# Nanobody variants against a thioredoxin-like protein

A phenylalanine projects from a helix of the target, a thioredoxin-like fold domain-containing protein from Candidatus Saccharibacteria. A valine and a tyrosine share that helix, and charged residues lie around them.

Target sequence: MRAVVIYKERSDHAREVDDYMRDYTRQTGKRLEVIDPDSRDGADFCRVYDVVEYPTILALSDDGQVLKQWRGRPLPVIGQVGYYG

Starting nanobody (VHH) sequence: QLQLVESGGGLVQAGGSMRLSCAASGTISDDPVGWHRQAPGKQRELVARILGDTTKYDDSVKGRFTISRDNTKNTVYLQMNSLKVEDTAVYYCAALRLRFSSSGLSFTFYWGQGTQVTVSS

Predicted complex (target, then binder):
């Protein structure tokens, strides 16, 4: 299981997400994987996974199934996401 | 590497039906798979995708198109009913392969070469 965050690094939500990711690593010892929705491959990922709101956090199984999704703000409690990795 | 081959396209009258097949050179049962289409002068758009047991459709095809998967044949299908002239396009299947590692997330799209669907009035 892995958790990924989809957010725009040049946006008004970027600082909040950057701070969240730092706190996530501090509290869990794990890294959130980052997808840039404005990259070619990131945009295609978002179309396949129906990601239309930012930030979005997905918890994915090893085979890419969506186990949990948190759309937009507020960002979820770190412990909830940390369960997935 | 993984290869995808689309088949089943051709010419059909409006109101007709057609089934497209996307055959994979290897196992794709775990991979998200989508059907995309590109009409002349337009950008390629996702039409339908299957992700595990879930499906999603573009609003323009809901109720008319059905995506399905046969894992014993490594094949994904697109059943197209009630076809309209506006459905005329080259149809591509694509599989998304995810990899998680200590260095981060990577993913790769594998695209087929496409099959032409032409809907005549």
């Amino acid at each position: 299981m892995r958790a990924v965050v989809i957010y725009k690094e040049r946006s008004d939500h970027a600082r909040e997400v950057d701070d969240y990711m730092r706190d996530y690593t501090r509290q869990t010892g794990k890294r959130l994987e980052v997808i840039d929705p404005d990259s070619r491959d990131g945009a295609d990922f978002c179309r396949v996974y129906d990601v239309v709101e930012y930030p979005t956090i997905l918890a994915l199984s090893d085979d890419g199934q969506v186990l949990k999704q948190w759309r937009g703000r507020p960002l979820p409690v770190i412990g909830q996401v940390g369960y997935y990795g | 590497q993984l290869q995808l081959v689309e088949s089943g396209g051709g010419l059909v009258q409006a109101g007709g039906s057609m089934r497209l097949s996307c055959a994979a050179s290897g196992t794709i049962s775990d991979d998200p798979v989508g059907w995309h289409r590109q009409a002349p002068g337009k950008q390629r758009e996702l039409v339908a995708r299957i992700l595990g047991d879930t499906t999603k459709y573009d609003d323009s095809v809901k109720g008319r198109f059905t995506i399905s998967r046969d894992n014993t044949k490594n094949t994904v299908y697109l059943q197209m009913n009630s076809l309209k002239v506006e459905d005329t396009a080259v149809y591509y299947c694509a599989a998304l392969r995810l990899r998680f590692s200590s260095s981060g997330l990577s993913f790769t799209f594998y695209w087929g070469q496409g099959t032409q669907v032409t809907v005549s009035s």

All structures and binding outcomes here are computed, not measured. Residues are numbered sequentially along each chain, not by an antibody scheme. Each mutant is made from, and compared with, the best design so far, called the template.

1. What does Phe109Ile, in the binder's CDR3 loop, do? It is predicted to weaken binding. The phenylalanine lies against target Asp44, Phe45 and Val48, whereas isoleucine reaches only Asp44. Binder Pro32 gains contact with target Val48, but the smaller side chain probably leaves too much of the helix uncovered. The template keeps Phe109.

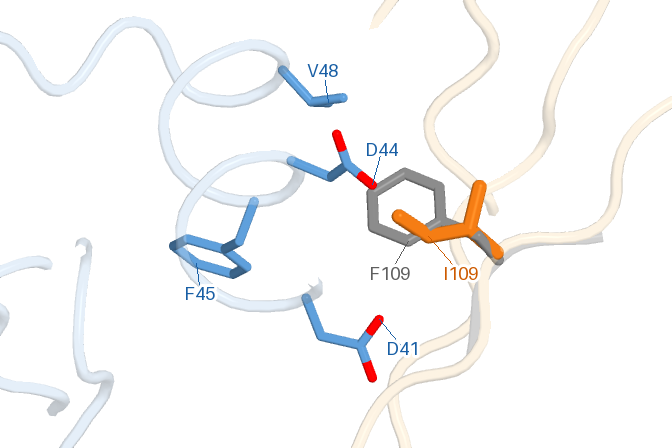
Phe109Ile, with the old side chain in gray, the new one in orange, and target Asp41, Asp44, Phe45 and Val48 in blue. Only one of the repeated predictions is pictured each time, with dashes for its possible hydrogen bonds; the text follows the consensus of the predictions, so the two can differ.

2. How does Phe100Tyr, which adds a hydroxyl in CDR3, fare? Predicted binding is about the same, so the template stays. Both rings touch target Arg2. Tyrosine trades contact with target Leu60 for contact with Asp62 and a hydrogen bond to the Ser61 backbone, apparently an even exchange.

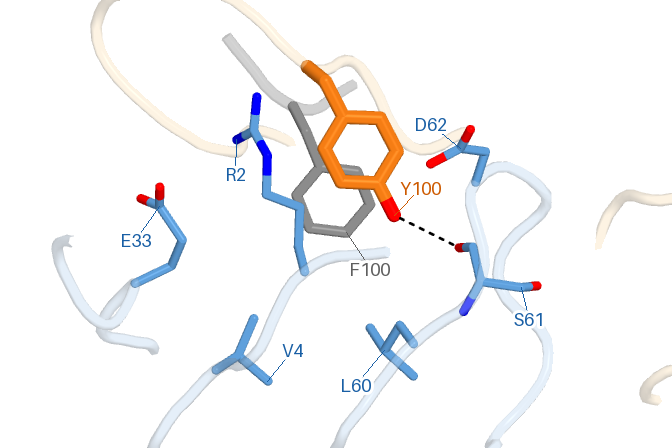
Phe100Tyr beside target Arg2, Leu60, Ser61 and Asp62.

3. What follows from Gly52Leu in CDR2? The change is expected to reduce affinity and is dropped. Glycine only grazes target Gln65, while leucine rests against it. That added contact does not explain the loss; the loop may need the backbone freedom of glycine.

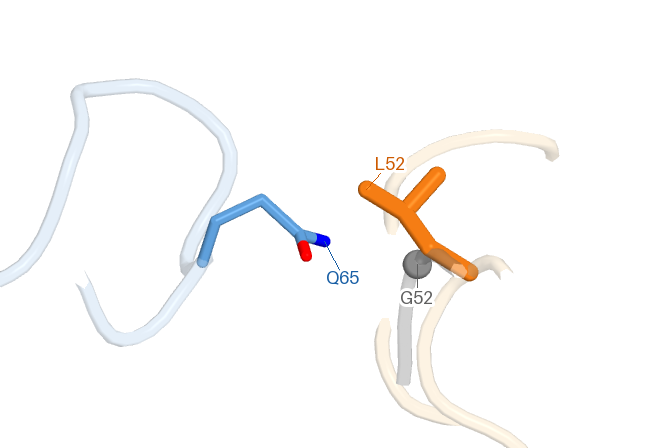
Gly52Leu next to target Gln65.

4. How does Arg49Tyr in CDR2 compare with the template? It is predicted to improve binding and is carried forward. Tyrosine keeps arginine's contact with target Val48 but not its hydrogen bond to that backbone, which binder Lys56 now makes. Among other shifts, binder Leu46 reaches Val48 too, and binder Asp30 no longer has the like charge of target Asp63 close by. The benefit may come from this wider resettling.

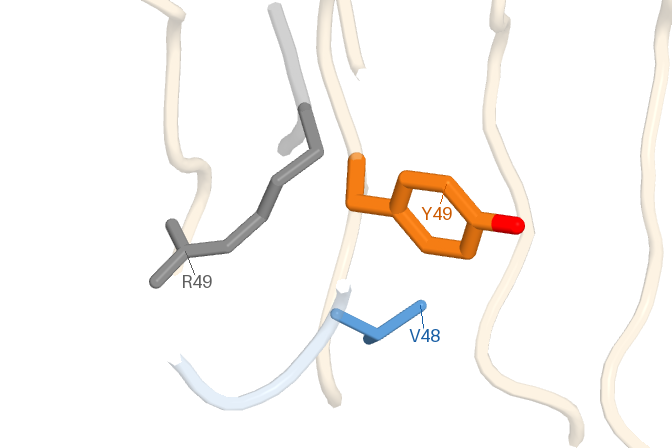
Arg49Tyr with target Val48.

5. What is the effect of Leu96Phe in CDR3? The result is a large predicted loss, and the template keeps Leu96. Leucine sits against target Phe45. The mutant cannot be placed on the target with confidence, so its contacts are unknown, although crowding by the larger ring is a plausible cause.

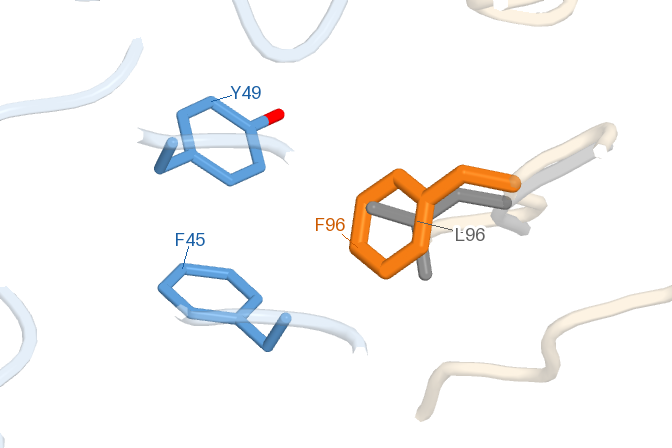
Leu96Phe with target Phe45 and Tyr49.

6. Where does Lys56Leu, in CDR2, leave the design? It is predicted to impair binding and is not kept. Lysine forms a salt bridge with target Asp50 and a hydrogen bond to the backbone of target Val48. Leucine touches Val48 but can make neither bond, which suggests that nonpolar contact is a poor substitute here.

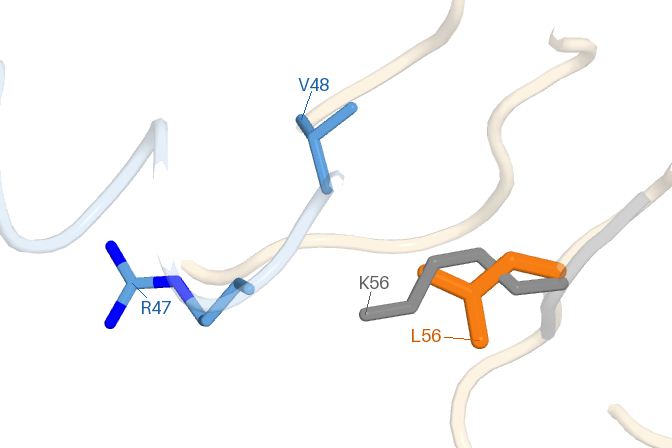
Lys56Leu near target Arg47 and Val48, with the old binder laid onto the new pose.

7. What happens with Tyr49Asn in the binder's CDR2? This change is predicted to be harmful, so tyrosine stays. Asparagine hydrogen-bonds to the backbone of target Val48 instead of lying against that residue, while binder Leu46 and Lys56 lose their links to it. The pattern resembles that with arginine, hinting that a direct bond from position 49 is worth less than the arrangement around tyrosine.

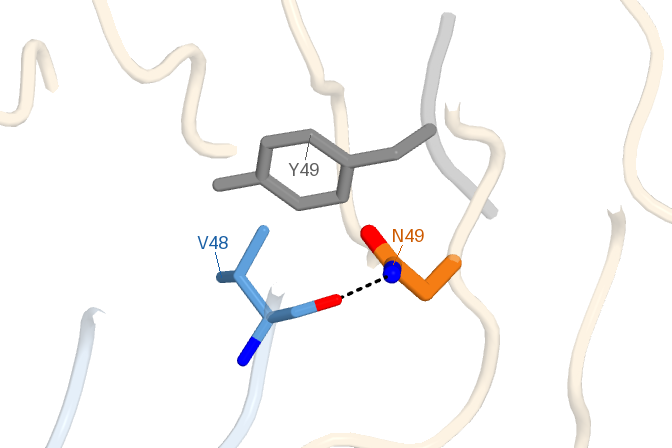
Tyr49Asn beside target Val48.

8. What comes of Gly104Ser in CDR3? It is predicted to be harmless, with no gain to carry forward. Glycine and serine alike only skim target Arg2, Arg31 and Glu33, so there seems to be room for a small side chain but little for it to do.

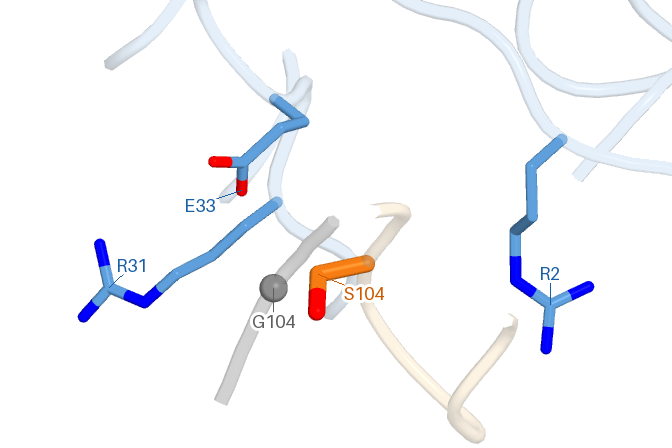
Gly104Ser near target Arg2, Arg31 and Glu33.

9. How does the binder respond to Tyr49Phe, which removes a hydroxyl in CDR2? Affinity is expected to fall sharply, and the template keeps tyrosine. Either ring contacts target Val48. Elsewhere, binder Pro32 leaves target Gly64, while binder Leu51 and Leu96 reach target Gln65 and Tyr49, respectively. The hydroxyl appears to matter, but these contacts do not show why.

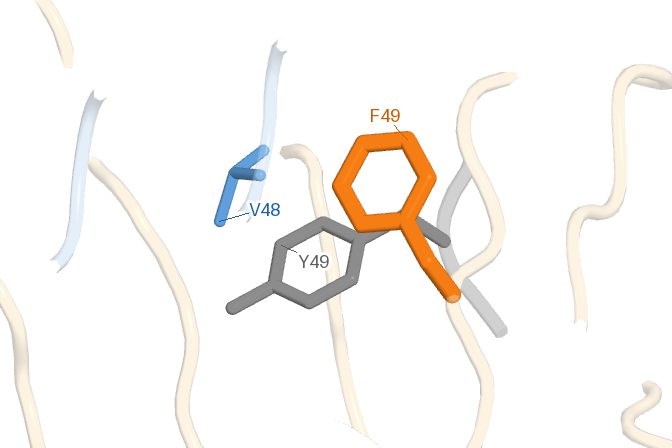
Tyr49Phe next to target Val48.

10. What does Phe107Ser in CDR3 bring? It is predicted to weaken binding greatly and is set aside. The phenylalanine nestles among target Ile35, Asp41 and Phe45, and no reliable bound structure emerges with serine. A small polar side chain presumably cannot replace the ring on this largely hydrophobic patch.

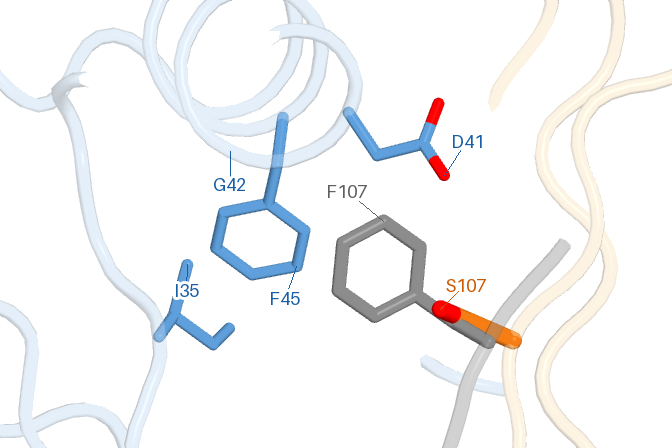
Phe107Ser with target Ile35, Asp41, Gly42 and Phe45.

11. How does Phe100Ile in CDR3 turn out? A large loss is predicted, so Phe100 remains. Both side chains touch target Arg2 and Asp62, leaving the result unexplained locally. Binder Pro32 and Leu46 lose contact with target Gly64 and Val48, respectively, as other contacts form. Isoleucine branches close to the backbone and may alter the loop's shape.

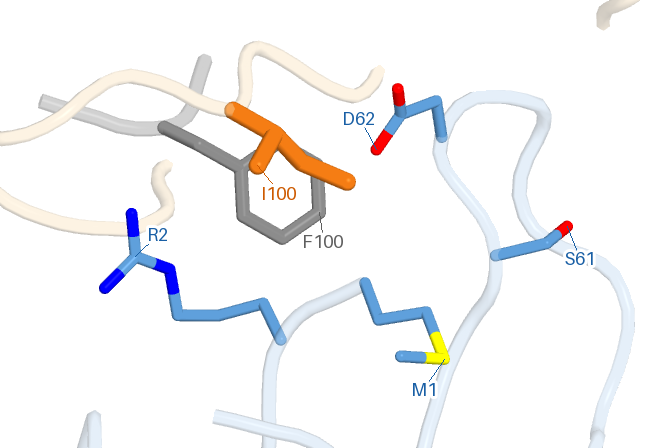
Phe100Ile beside target Met1, Arg2, Ser61 and Asp62.

12. What results from Leu51Ile, a swap of isomers in CDR2? It is expected to enhance affinity, and this mutant becomes the template. Isoleucine retains leucine's contacts with target Val48 and Tyr49 and adds target Gln65. Its shape probably fits better between the helix and the neighboring loop.

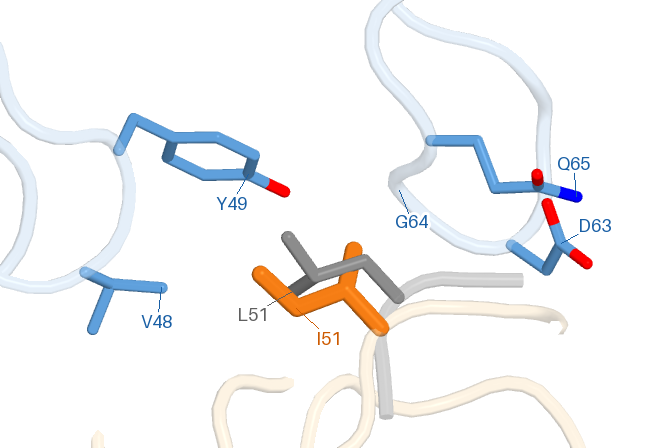
Leu51Ile among target Val48, Tyr49, Asp63, Gly64 and Gln65.

13. How does Ser103Lys in CDR3 affect the design? Predicted binding hardly moves, and the template keeps serine. A backbone hydrogen bond from the serine to target Arg31 gives way to glancing contact with Arg31 and Glu33. The new charge finds no salt bridge, and the lost bond seems to matter little.

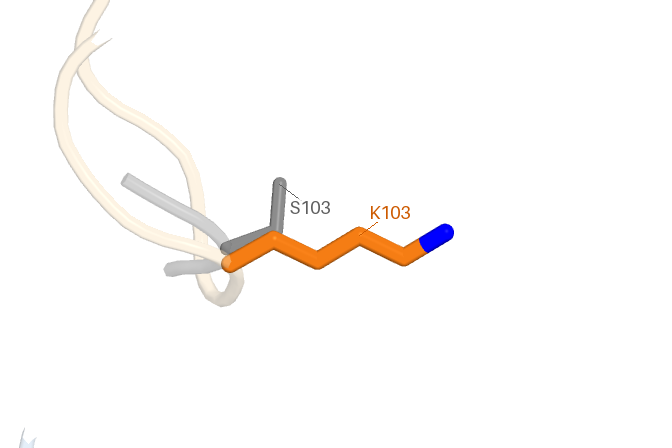
Ser103Lys, with no target residue close enough to be drawn.

14. What is the outcome of Lys56Asp in CDR2? It is predicted to impair binding severely and is dropped. In this template, lysine bonds to the backbones of target Arg47 and Val48 and pairs with target Asp50. Aspartate holds no lasting contact with the target. Repulsion from Asp50 could explain why the setback is larger than with leucine.

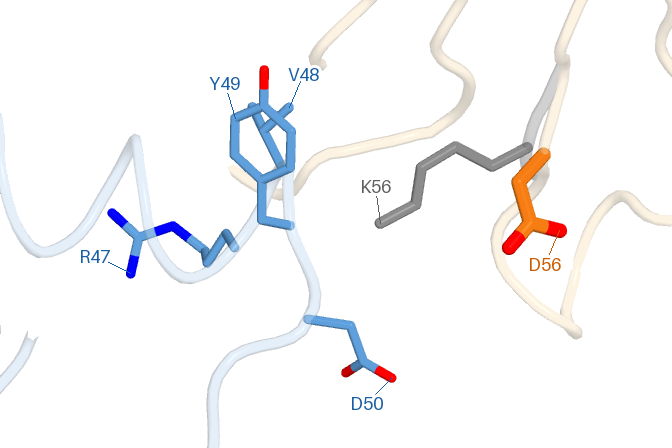
Lys56Asp with target Arg47, Val48, Tyr49 and Asp50.

15. What about Ser101Glu in CDR3? The change is predicted to be neutral and is not adopted. Both residues hydrogen-bond to target Arg2 through their backbone, which probably makes the side chain a minor concern.

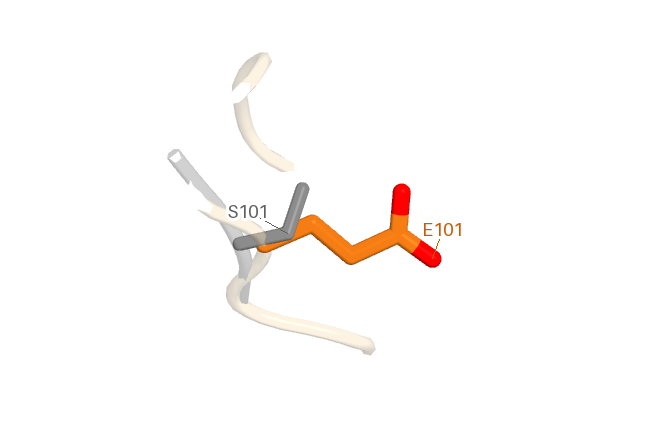
Ser101Glu, with no target residue near enough to appear.

16. Where does Phe100Glu, also in CDR3, rank? Expected affinity is about level with the template, which stays. Phenylalanine contacts target Met1, Arg2 and Asp62, whereas glutamate merely brushes Arg2, and binder Leu105 loses target Val4. The ring thus looks dispensable, and the predicted loss with isoleucine more likely reflects that residue's shape than a missing aromatic group.

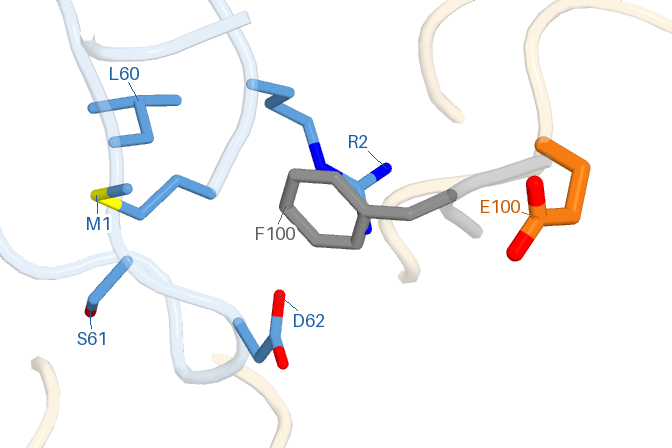
Phe100Glu near target Met1, Arg2, Leu60, Ser61 and Asp62.

17. What does Leu105Phe do in CDR3? It is predicted to strengthen binding and enters the template. Phenylalanine keeps leucine's contacts with target Val4 and Glu33 and extends to target Arg2, while binder Phe100 gains target Ser61. The broad ring probably covers the target's strand surface more fully.

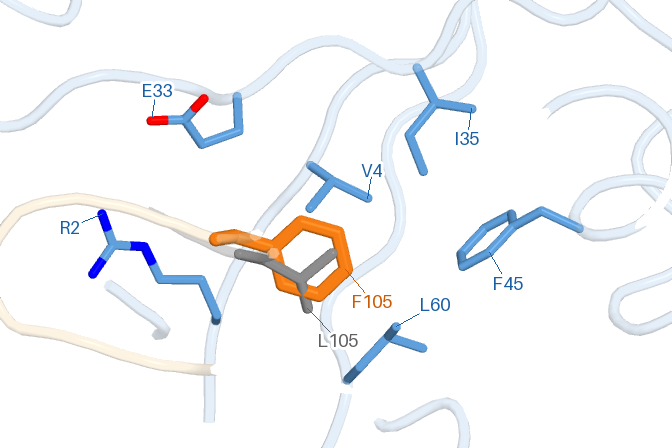
Leu105Phe among target Arg2, Val4, Glu33, Ile35, Phe45 and Leu60.

18. How does Asp30Gln in CDR1 fare? No clear difference in binding is predicted, so Asp30 stays. Aspartate lies against target Asp63, while glutamine makes only faint contact with target Asp62 and Asp63. Removing a negative charge beside this acidic loop may be offset by the looser contact.

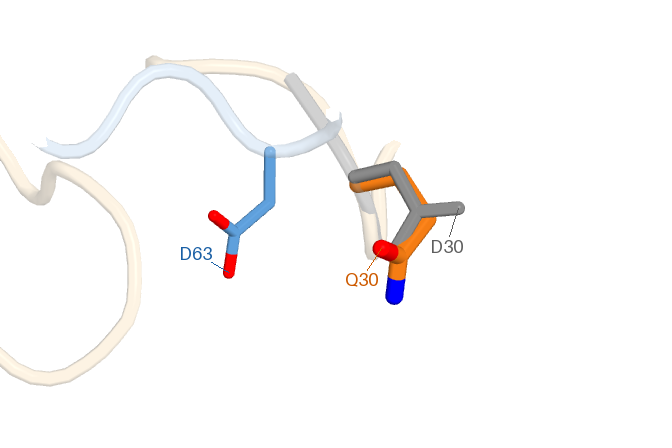
Asp30Gln beside target Asp63.

19. What follows from Leu96Trp in CDR3? The change is predicted to be very harmful and is not kept. Tryptophan meets target Val48 in place of Phe45. Binder Tyr49 and Ile51 both lose Val48, and binder Arg44 loses its salt bridge to target Asp44. Despite new contacts from binder Phe100 and Phe105, the bulk seems to displace its neighbors, consistent with the result for Leu96Phe.

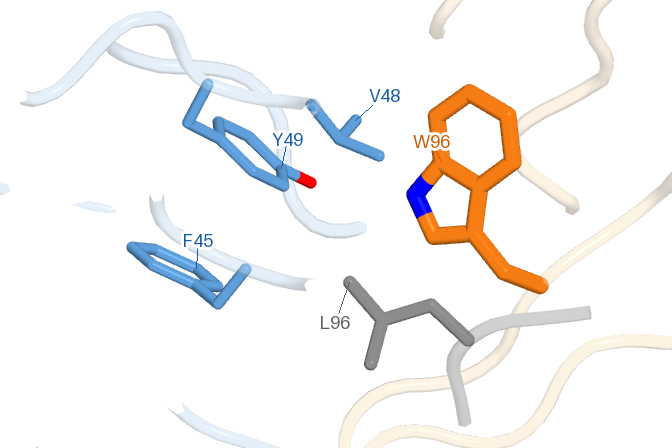
Leu96Trp with target Phe45, Val48 and Tyr49.

The best design overall carries Arg49Tyr, Leu51Ile and Leu105Phe. It is predicted to bind far better than the starting nanobody, and its interface is modelled with confidence.

Final sequence: QLQLVESGGGLVQAGGSMRLSCAASGTISDDPVGWHRQAPGKQRELVAYIIGDTTKYDDSVKGRFTISRDNTKNTVYLQMNSLKVEDTAVYYCAALRLRFSSSGFSFTFYWGQGTQVTVSS

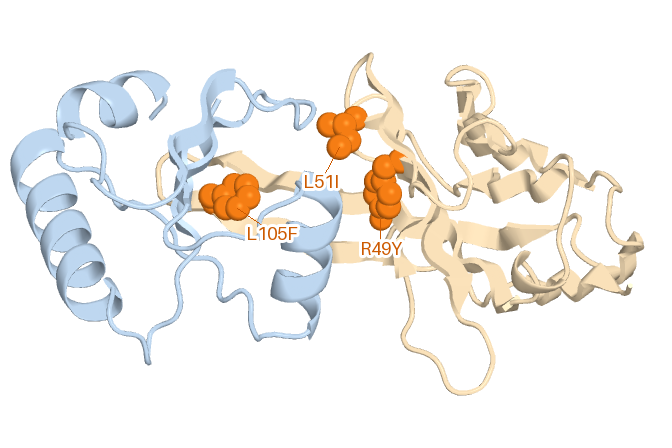
The final complex, with the target in pale blue, the binder in pale orange and the side chains that differ from the start as orange spheres.

The predictions favor a binder that covers the target's hydrophobic surface with aromatic rings from CDR3. Binder Phe107 and Phe109 lie around target Phe45, and smaller replacements at either position bring predicted losses. At binder position 105, phenylalanine is preferred to leucine over target Arg2 and Val4. Size does not help everywhere: binder position 96, also against target Phe45, favors leucine over either aromatic residue tried.

Around target Val48, the predictions favor tyrosine, hydroxyl included, at binder position 49 and isoleucine at 51. Binder position 56 calls for lysine, whose positive tip reaches target Asp50 and the nearby helix backbone. A nonpolar or acidic residue there is best avoided, as are leucine in place of binder Gly52 and isoleucine at binder position 100. That position accepts tyrosine or glutamate, however, and binder positions 30, 101, 103 and 104 take the changes tried with little predicted effect.